Side-chain replacements in a minibinder against a Silvanigrella transglycosylase SLT domain-containing protein

The target was a transglycosylase SLT domain-containing protein from Silvanigrella, or possibly one domain of it: MLDLISIAALCAPNVATDTILSIIKTESNGNHLVINDNTTRSSYKPVTKDDAINMSFILIKKGHNLDFGLMQINLVNAKKFHLTLNNLFDPCENIKVGAKILTDNFIKTSRENSNEQIALLKAVSMYNTGSSHKGFSNGYVKKVLGNAKIIKLPPDYSEKVID

The starting binder was a 90-residue miniprotein: MSEKEYKKRKKLLKKAKKAFGLIDTALLADIAFKGIGGKVSKKEAKKQRKKLMKTKAYKKFRKAYEKLNGKKPTEDEVLSDIVFFKLIEE

Predicted structure:
Amino acid sequence: MLDLISIAALCAPNVATDTILSIIKTESNGNHLVINDNTTRSSYKPVTKDDAINMSFILIKKGHNLDFGLMQINLVNAKKFHLTLNNLFDPCENIKVGAKILTDNFIKTSRENSNEQIALLKAVSMYNTGSSHKGFSNGYVKKVLGNAKIIKLPPDYSEKVID
Amino acid sequence: MSEKEYKKRKKLLKKAKKAFGLIDTALLADIAFKGIGGKVSKKEAKKQRKKLMKTKAYKKFRKAYEKLNGKKPTEDEVLSDIVFFKLIEE
Repeated sequence: MLDLISIAALCAPNVATDTILSIIKTESNGNHLVINDNTTRSSYKPVTKDDAINMSFILIKKGHNLDFGLMQINLVNAKKFHLTLNNLFDPCENIKVGAKILTDNFIKTSRENSNEQIALLKAVSMYNTGSSHKGFSNGYVKKVLGNAKIIKLPPDYSEKVID
Repeated sequence: MSEKEYKKRKKLLKKAKKAFGLIDTALLADIAFKGIGGKVSKKEAKKQRKKLMKTKAYKKFRKAYEKLNGKKPTEDEVLSDIVFFKLIEE
């Protein structure tokens, strides 16, 4: 069984653990092997990492647009960061990349917003859409916030925004 | 992800292109995934996999892969990443 609280804390130490876990819940419901196919609007949940990798190769060969693993890393970002399918289906490596994307977004939104919570929500919107505003109108930010409310952590995990 | 990790991944991609760039991608997929590439039979894929793994090019790449990732990889991990590197460069 995956201990996502521990993995998120270790692999994304600069982002509040409840933020990482809320995005994971929203994106994959905690399943590190999930593949979402944006081309066909299909979701796949292979039982093993080998099956996930095999299915991914088939879909990539067809030219499909895919999101991978816990934080649903898109193939475009996987190529940008030189990630492999083994990395994408590894819980820690997937979280490291998702946290980097969110942090890069937060740096941009913090330049426009002195309020850290507003900047974070805009960064979460960017995580989904590339846009600081479209994730509000499509319901993504609301979904992440809703998941954050049901996640209960020890106090020392939940009091940071992003370092 | 650190800048150091990014550079290591980029370096590994370059090594894969150099070592395996001219090999048919469907054949590599058959080798990595036991016949899924559709180029050769399952039996022939198994034979070709053994041949590839004995080559100087594969052994050199596997050592670089292990060094950059910091742990001993499985054969399936190395081969699947080689195929992936070829696919994303198309």

All structures and binding effects described here were predicted by computation, and none was measured.

Replacing binder Ile36 with Lys was predicted to be neutral. The starting design had no reliable placement on the target, and the new loop lysine found no consistent partner there. The starting sequence was kept.

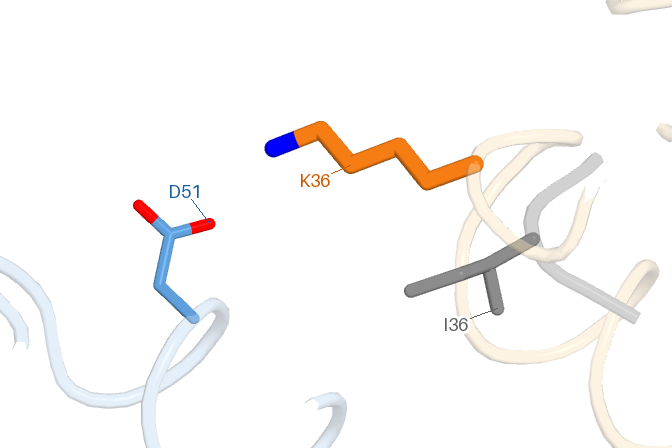
Ile36 to Lys near target Asp51, with the old binder laid onto the new pose; in the close-ups the old side chain is gray, the new one orange and target residues blue. Dashes in these pictures mark polar contacts in a single prediction; some don't hold up in repeat predictions, and the text doesn't count them.

Gly37 to Leu, in the same binder loop, lowered predicted affinity. Neither version could be placed with confidence, so no contact explained the difference.

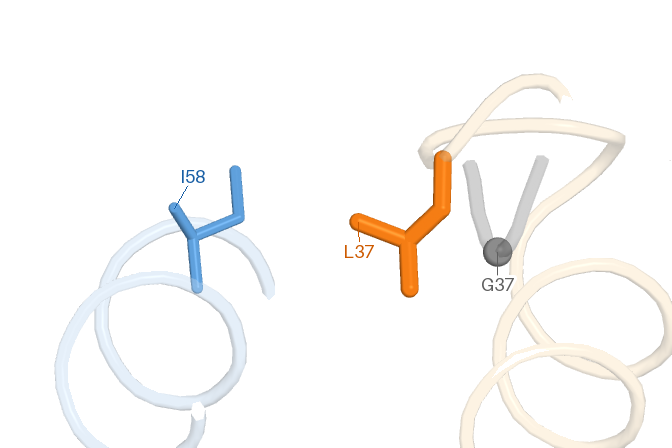
Gly37 to Leu, with target Ile58.

Thr25 to Ala, in the binder's second helix, was predicted to be beneficial. The complex now had a credible arrangement, although the alanine made no lasting contact with the target. The effect may have been indirect, since alanine suits a helix better than the beta-branched threonine. This variant became the best design so far.

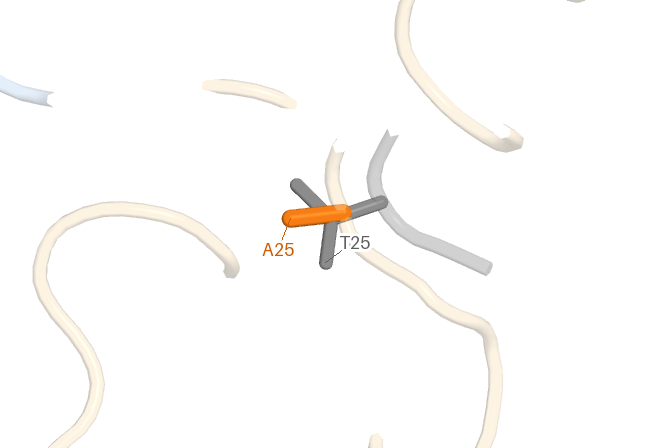
Thr25 to Ala, with no target residue close enough to draw.

On that background, Gly37 to Leu was predicted to be strongly deleterious. The glycine had no regular contact to lose, yet with leucine the binding mode became uncertain. Glycine allows backbone angles that leucine disfavors, so the loop may have accommodated the change poorly in this sequence.

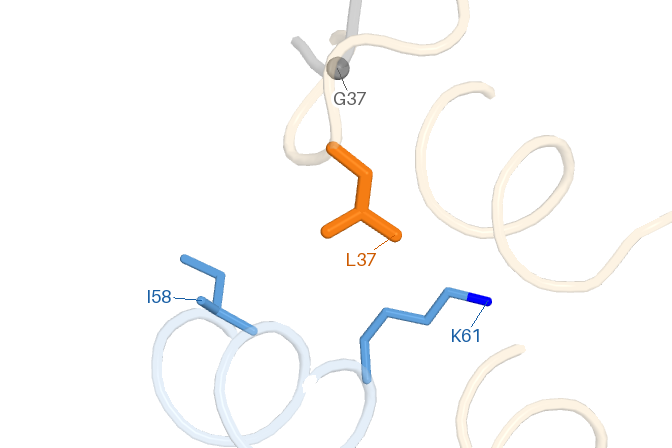
Gly37 to Leu, with target Ile58 and Lys61.

Predicted affinity was much lower for a variant combining Arg9 to Ile, Lys10 to Glu and Phe33 to Tyr. In the binder's first helix, Arg9 had rested against target His82 and Leu83, hydrogen-bonded to Asn87 and formed a salt bridge with Glu93. Binder Lys10 had also touched His82, while binder Phe33 lay against target Phe57. The variant had no dependable placement, and the blame could not be divided among its replacements.

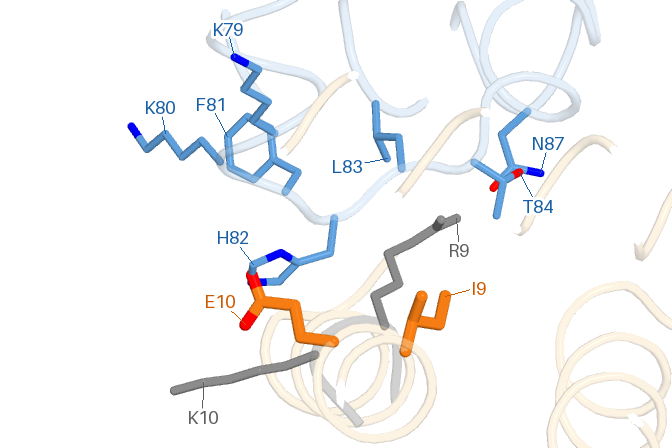
Arg9 to Ile and Lys10 to Glu, laid onto the earlier design's pose, with target residues including His82, Leu83 and Asn87.

Ser80 to Ala, in the binder's fifth helix, was also predicted to be highly deleterious. The serine had touched target Phe57 and hydrogen-bonded to target Asn86. Alanine lacks the hydroxyl, and the loss of a well-defined complex suggested that this position needed a polar group.

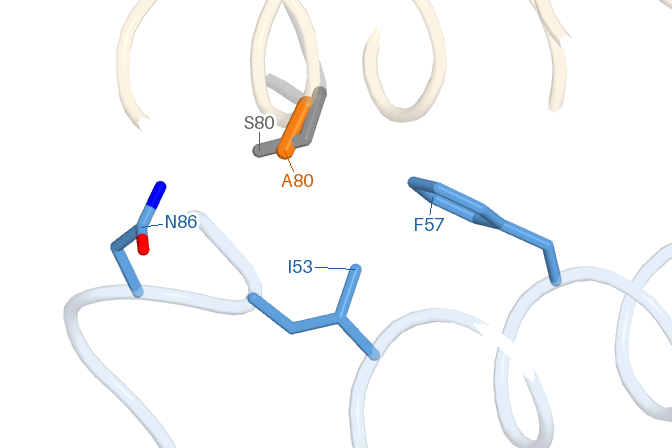
Ser80 to Ala, with target Ile53, Phe57 and Asn86.

With Arg9 to Leu alone, predicted affinity fell sharply and the binder could no longer be positioned reliably. Leucine might imitate the aliphatic stem that arginine laid against target His82 and Leu83, but it could not supply the bonds to Asn87 and Glu93. Nonpolar bulk was apparently not enough.

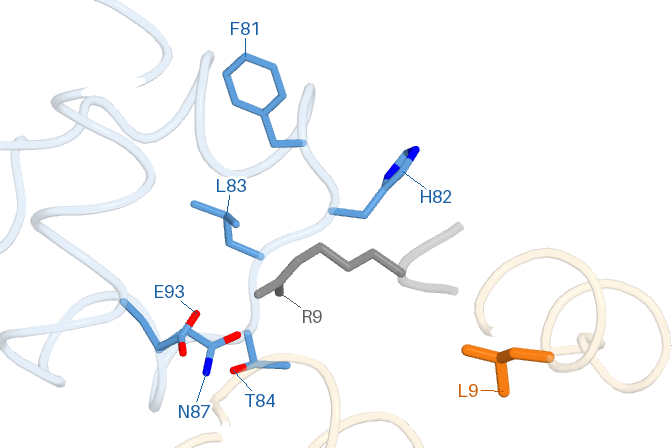
Arg9 to Leu, laid onto the earlier design's pose, with target residues including His82, Leu83, Asn87 and Glu93.

Glu77 to Lys gave a much lower predicted affinity. This fifth-helix glutamate had formed a salt bridge with target Lys49 and met target Asn86 through close contact and a backbone hydrogen bond. Reversing the charge would turn attraction to Lys49 into repulsion, which may be why the variant had no settled binding mode.

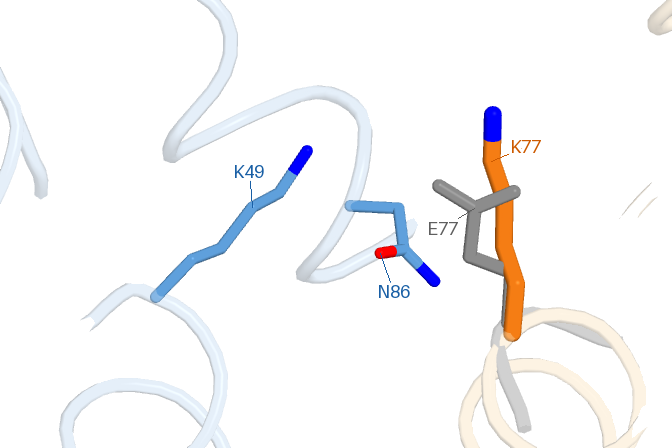
Glu77 to Lys, with target Lys49 and Asn86.

Together, Ala26 to Glu, Phe33 to Ser and Ser80 to Gln were predicted to be beneficial. Binder Ala26 had only grazed target Lys61, whereas glutamate lay along it and formed a salt bridge. Binder position 33 gave up its contact with target Phe57 and merely brushed Asn54. The longer Gln80 also left Phe57, but kept the hydrogen bond to target Asn86, added one to Asp50 and leaned on Ile53.

Elsewhere, binder Asp81 gained a hydrogen bond to target Thr84, and binder Phe84 reached target Leu83. Binder Leu13 lost target His82, and binder Tyr65 lost target Thr84 and Asn86. The new polar pairings plausibly outweighed the losses, though no replacement could be credited alone. All three were carried forward in the best design so far.

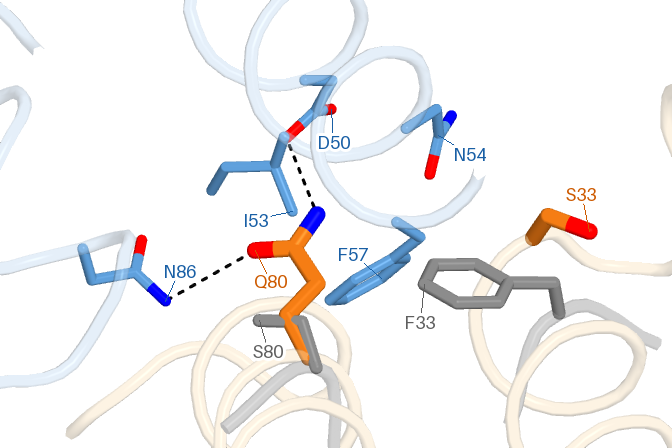
Ser80 to Gln and Phe33 to Ser, with target Asp50, Ile53, Asn54, Phe57 and Asn86.

Arg9 to Gln was predicted to be severely deleterious, and it left the binder's position in doubt. Glutamine can hydrogen-bond, but it is shorter than arginine and uncharged. Since leucine had also fared badly, the binder probably depended on arginine's reach and its positive charge opposite target Glu93.

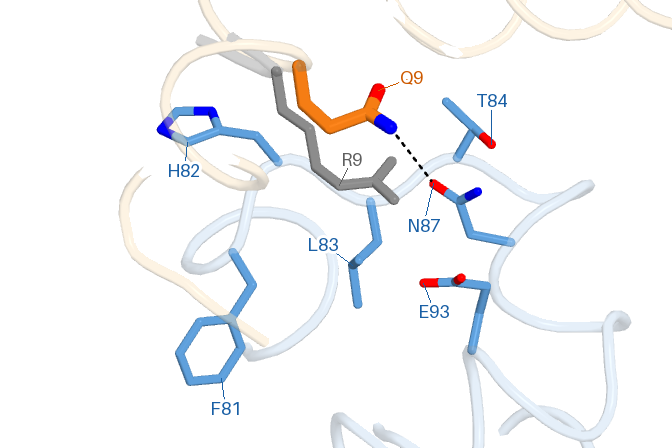
Arg9 to Gln, with target residues including His82, Leu83, Asn87 and Glu93.

A large drop in predicted affinity followed Leu87 to Glu. This binder leucine had sat against the ring of target Phe57, and with glutamate no convincing complex emerged. A carboxylate would likely pay to shed its water beside that nonpolar surface, even with target Lys61 nearby.

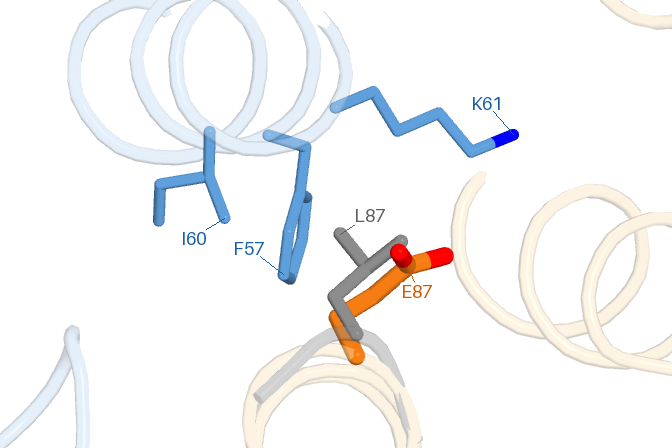
Leu87 to Glu, with target Phe57, Ile60 and Lys61.

The combination of Tyr6 to Met, Lys10 to Ser and Asp81 to His was predicted to be strongly deleterious. Binder Tyr6 and Lys10 had both pressed against target His82, the tyrosine also hydrogen-bonding to it. Binder Asp81 had nestled against target Thr84 and Asn86 and hydrogen-bonded to both. Disturbing either patch could have caused the uncertain placement that resulted.

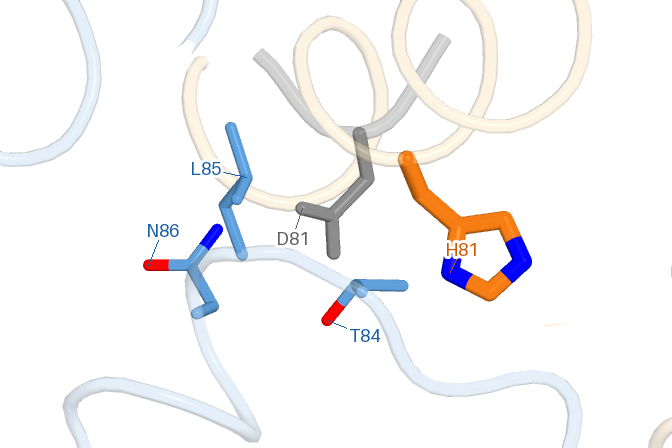
Asp81 to His, with target Thr84, Leu85 and Asn86.

Gly37 to Leu, now made with Glu26, Ser33 and Gln80 in the binder, raised predicted affinity greatly. Where glycine had made no persistent contact, leucine settled against Asn54, Phe57 and Ile58 on a target helix, a largely nonpolar patch suited to its side chain. Binder Gln80 also reached Phe57, and binder Asp81 gained hydrogen bonds to the backbone of target Leu85 and Asn86, while binder Phe84 lost target Leu83.

This same replacement had twice been predicted to be deleterious, so its value depended on the surrounding sequence. Perhaps removing the bulky binder Phe33 had opened room beside target Phe57, although that was not tested separately. Leu37 joined the best design so far.

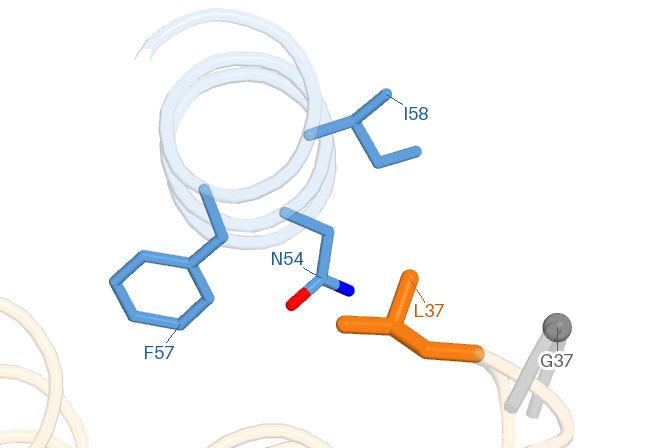
Gly37 to Leu, with target Asn54, Phe57 and Ile58.

Predicted affinity was far lower with Tyr6 to Ser, Lys10 to Ser and Asp81 to Ala, and the model lost its defined binding mode. The short serines could hardly cover target His82 as their predecessors had. Alanine had no carboxylate to maintain the bonds from binder Asp81 to target Asn86 and the Leu85 backbone. Again, the contributions of the two patches could not be separated.

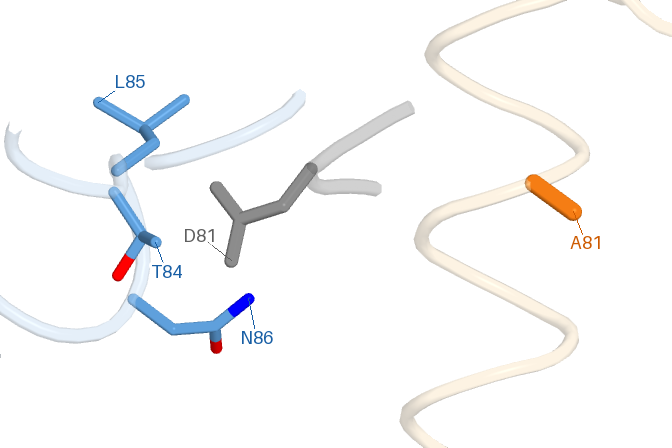
Asp81 to Ala, laid onto the earlier design's pose, with target Thr84, Leu85 and Asn86.

Ala29 to Met was predicted to be beneficial. The binder alanine had scarcely reached target Phe57, but the long, flexible methionine lay against both Phe57 and Lys61, probably filling space between the helices. Binder Glu26 regained its salt bridge with Lys61. Binder Arg9 lost its hydrogen bond to target Asn87, suggesting that this bond was dispensable. Met29 was retained in the best design so far.

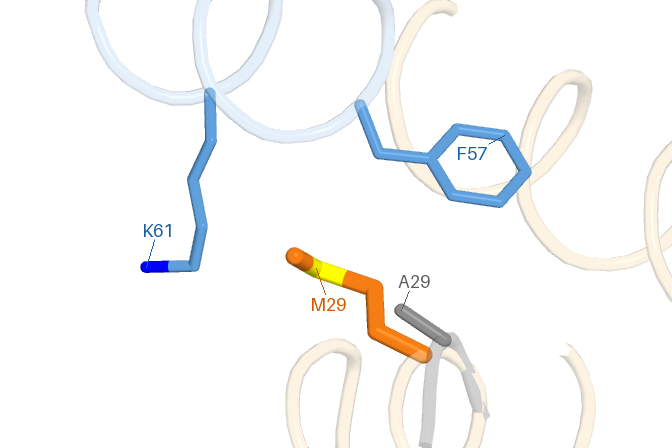
Ala29 to Met, with target Phe57 and Lys61.

Arg62 to Lys, in the binder's fourth helix, lowered predicted affinity. Neither side chain engaged the target consistently. Binder Asp81 traded its bonds to the backbone of target Leu85 and Asn86 for a hydrogen bond to Thr84 and closer contact with Asn86, and binder Phe84 returned to target Leu83. The lost backbone bonds may have mattered, but the contacts did not reveal how this conservative replacement shifted them.

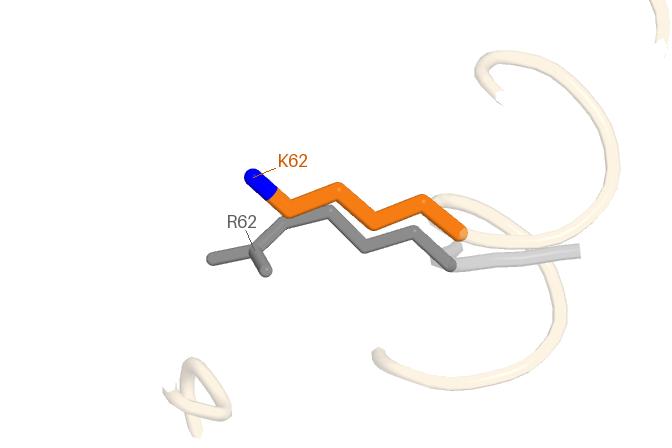
Arg62 to Lys, with no target residue close enough to draw.

Met1 to Ala, Leu13 to Ile and Ser33 to Gly were jointly predicted to be highly deleterious. Binder position 1 lost its contact with target Phe81, while Ile13 still met target His82 and Gly33 still skimmed target Asn54. Binder Ile36 moved against Asn54, but binder Leu37 lost its whole patch of Asn54, Phe57 and Ile58. Glycine may have loosened the helix leading into that loop, though no single replacement was isolated.

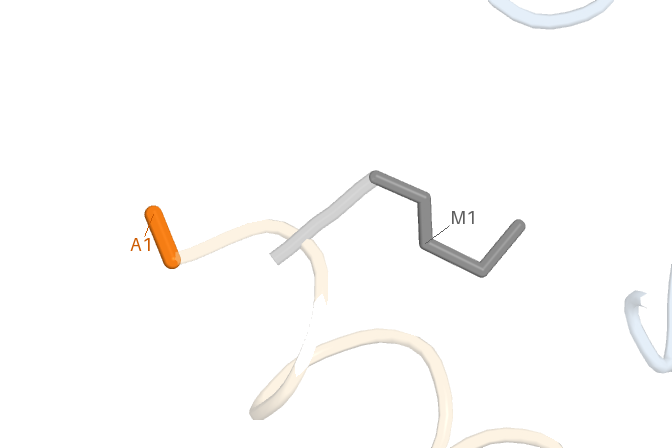
Met1 to Ala, with the old binder laid onto the new pose and no target residue close enough to draw.

The best design overall carried Thr25 to Ala, Ala26 to Glu, Ala29 to Met, Phe33 to Ser, Gly37 to Leu and Ser80 to Gln. It had a confidently modelled interface and a much higher predicted affinity than the start.

Its sequence was: MSEKEYKKRKKLLKKAKKAFGLIDAELLMDIASKGILGKVSKKEAKKQRKKLMKTKAYKKFRKAYEKLNGKKPTEDEVLQDIVFFKLIEE

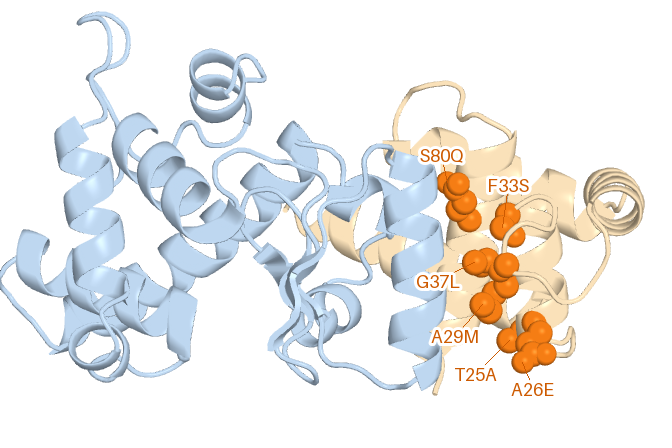
The final complex, with the target pale blue, the binder pale orange and side chains that differ from the start as orange spheres.

The predictions favored nonpolar side chains around target Phe57, supplied by binder Met29, Leu37, Val83 and Leu87, with Leu37 helping only once other replacements were in place. Binder Phe84 covered target Ile60, Leu75, Thr84 and Leu85, although it was never varied. Polar partners were favored around this core: binder Gln80 for target Asp50 and Asn86, Asp81 for target Asn86 and the adjacent backbone, and Glu26 for target Lys61. At the target's His82 loop, the models favored binder Arg9, which also paired with target Glu93, flanked by binder Tyr6 and Lys10. The evidence for Tyr6, Lys10, Glu26, Gln80 and Asp81 came from combined replacements.

The predictions argued against an uncharged residue at binder position 9, lysine at 62 or 77, alanine at 80, glutamate at 87, and changes that pulled Leu37 off its patch. Like charges remained close between binder Glu5 and target Glu93 and between binder Asp76 and target Asp50, and the effect of relieving them was untested.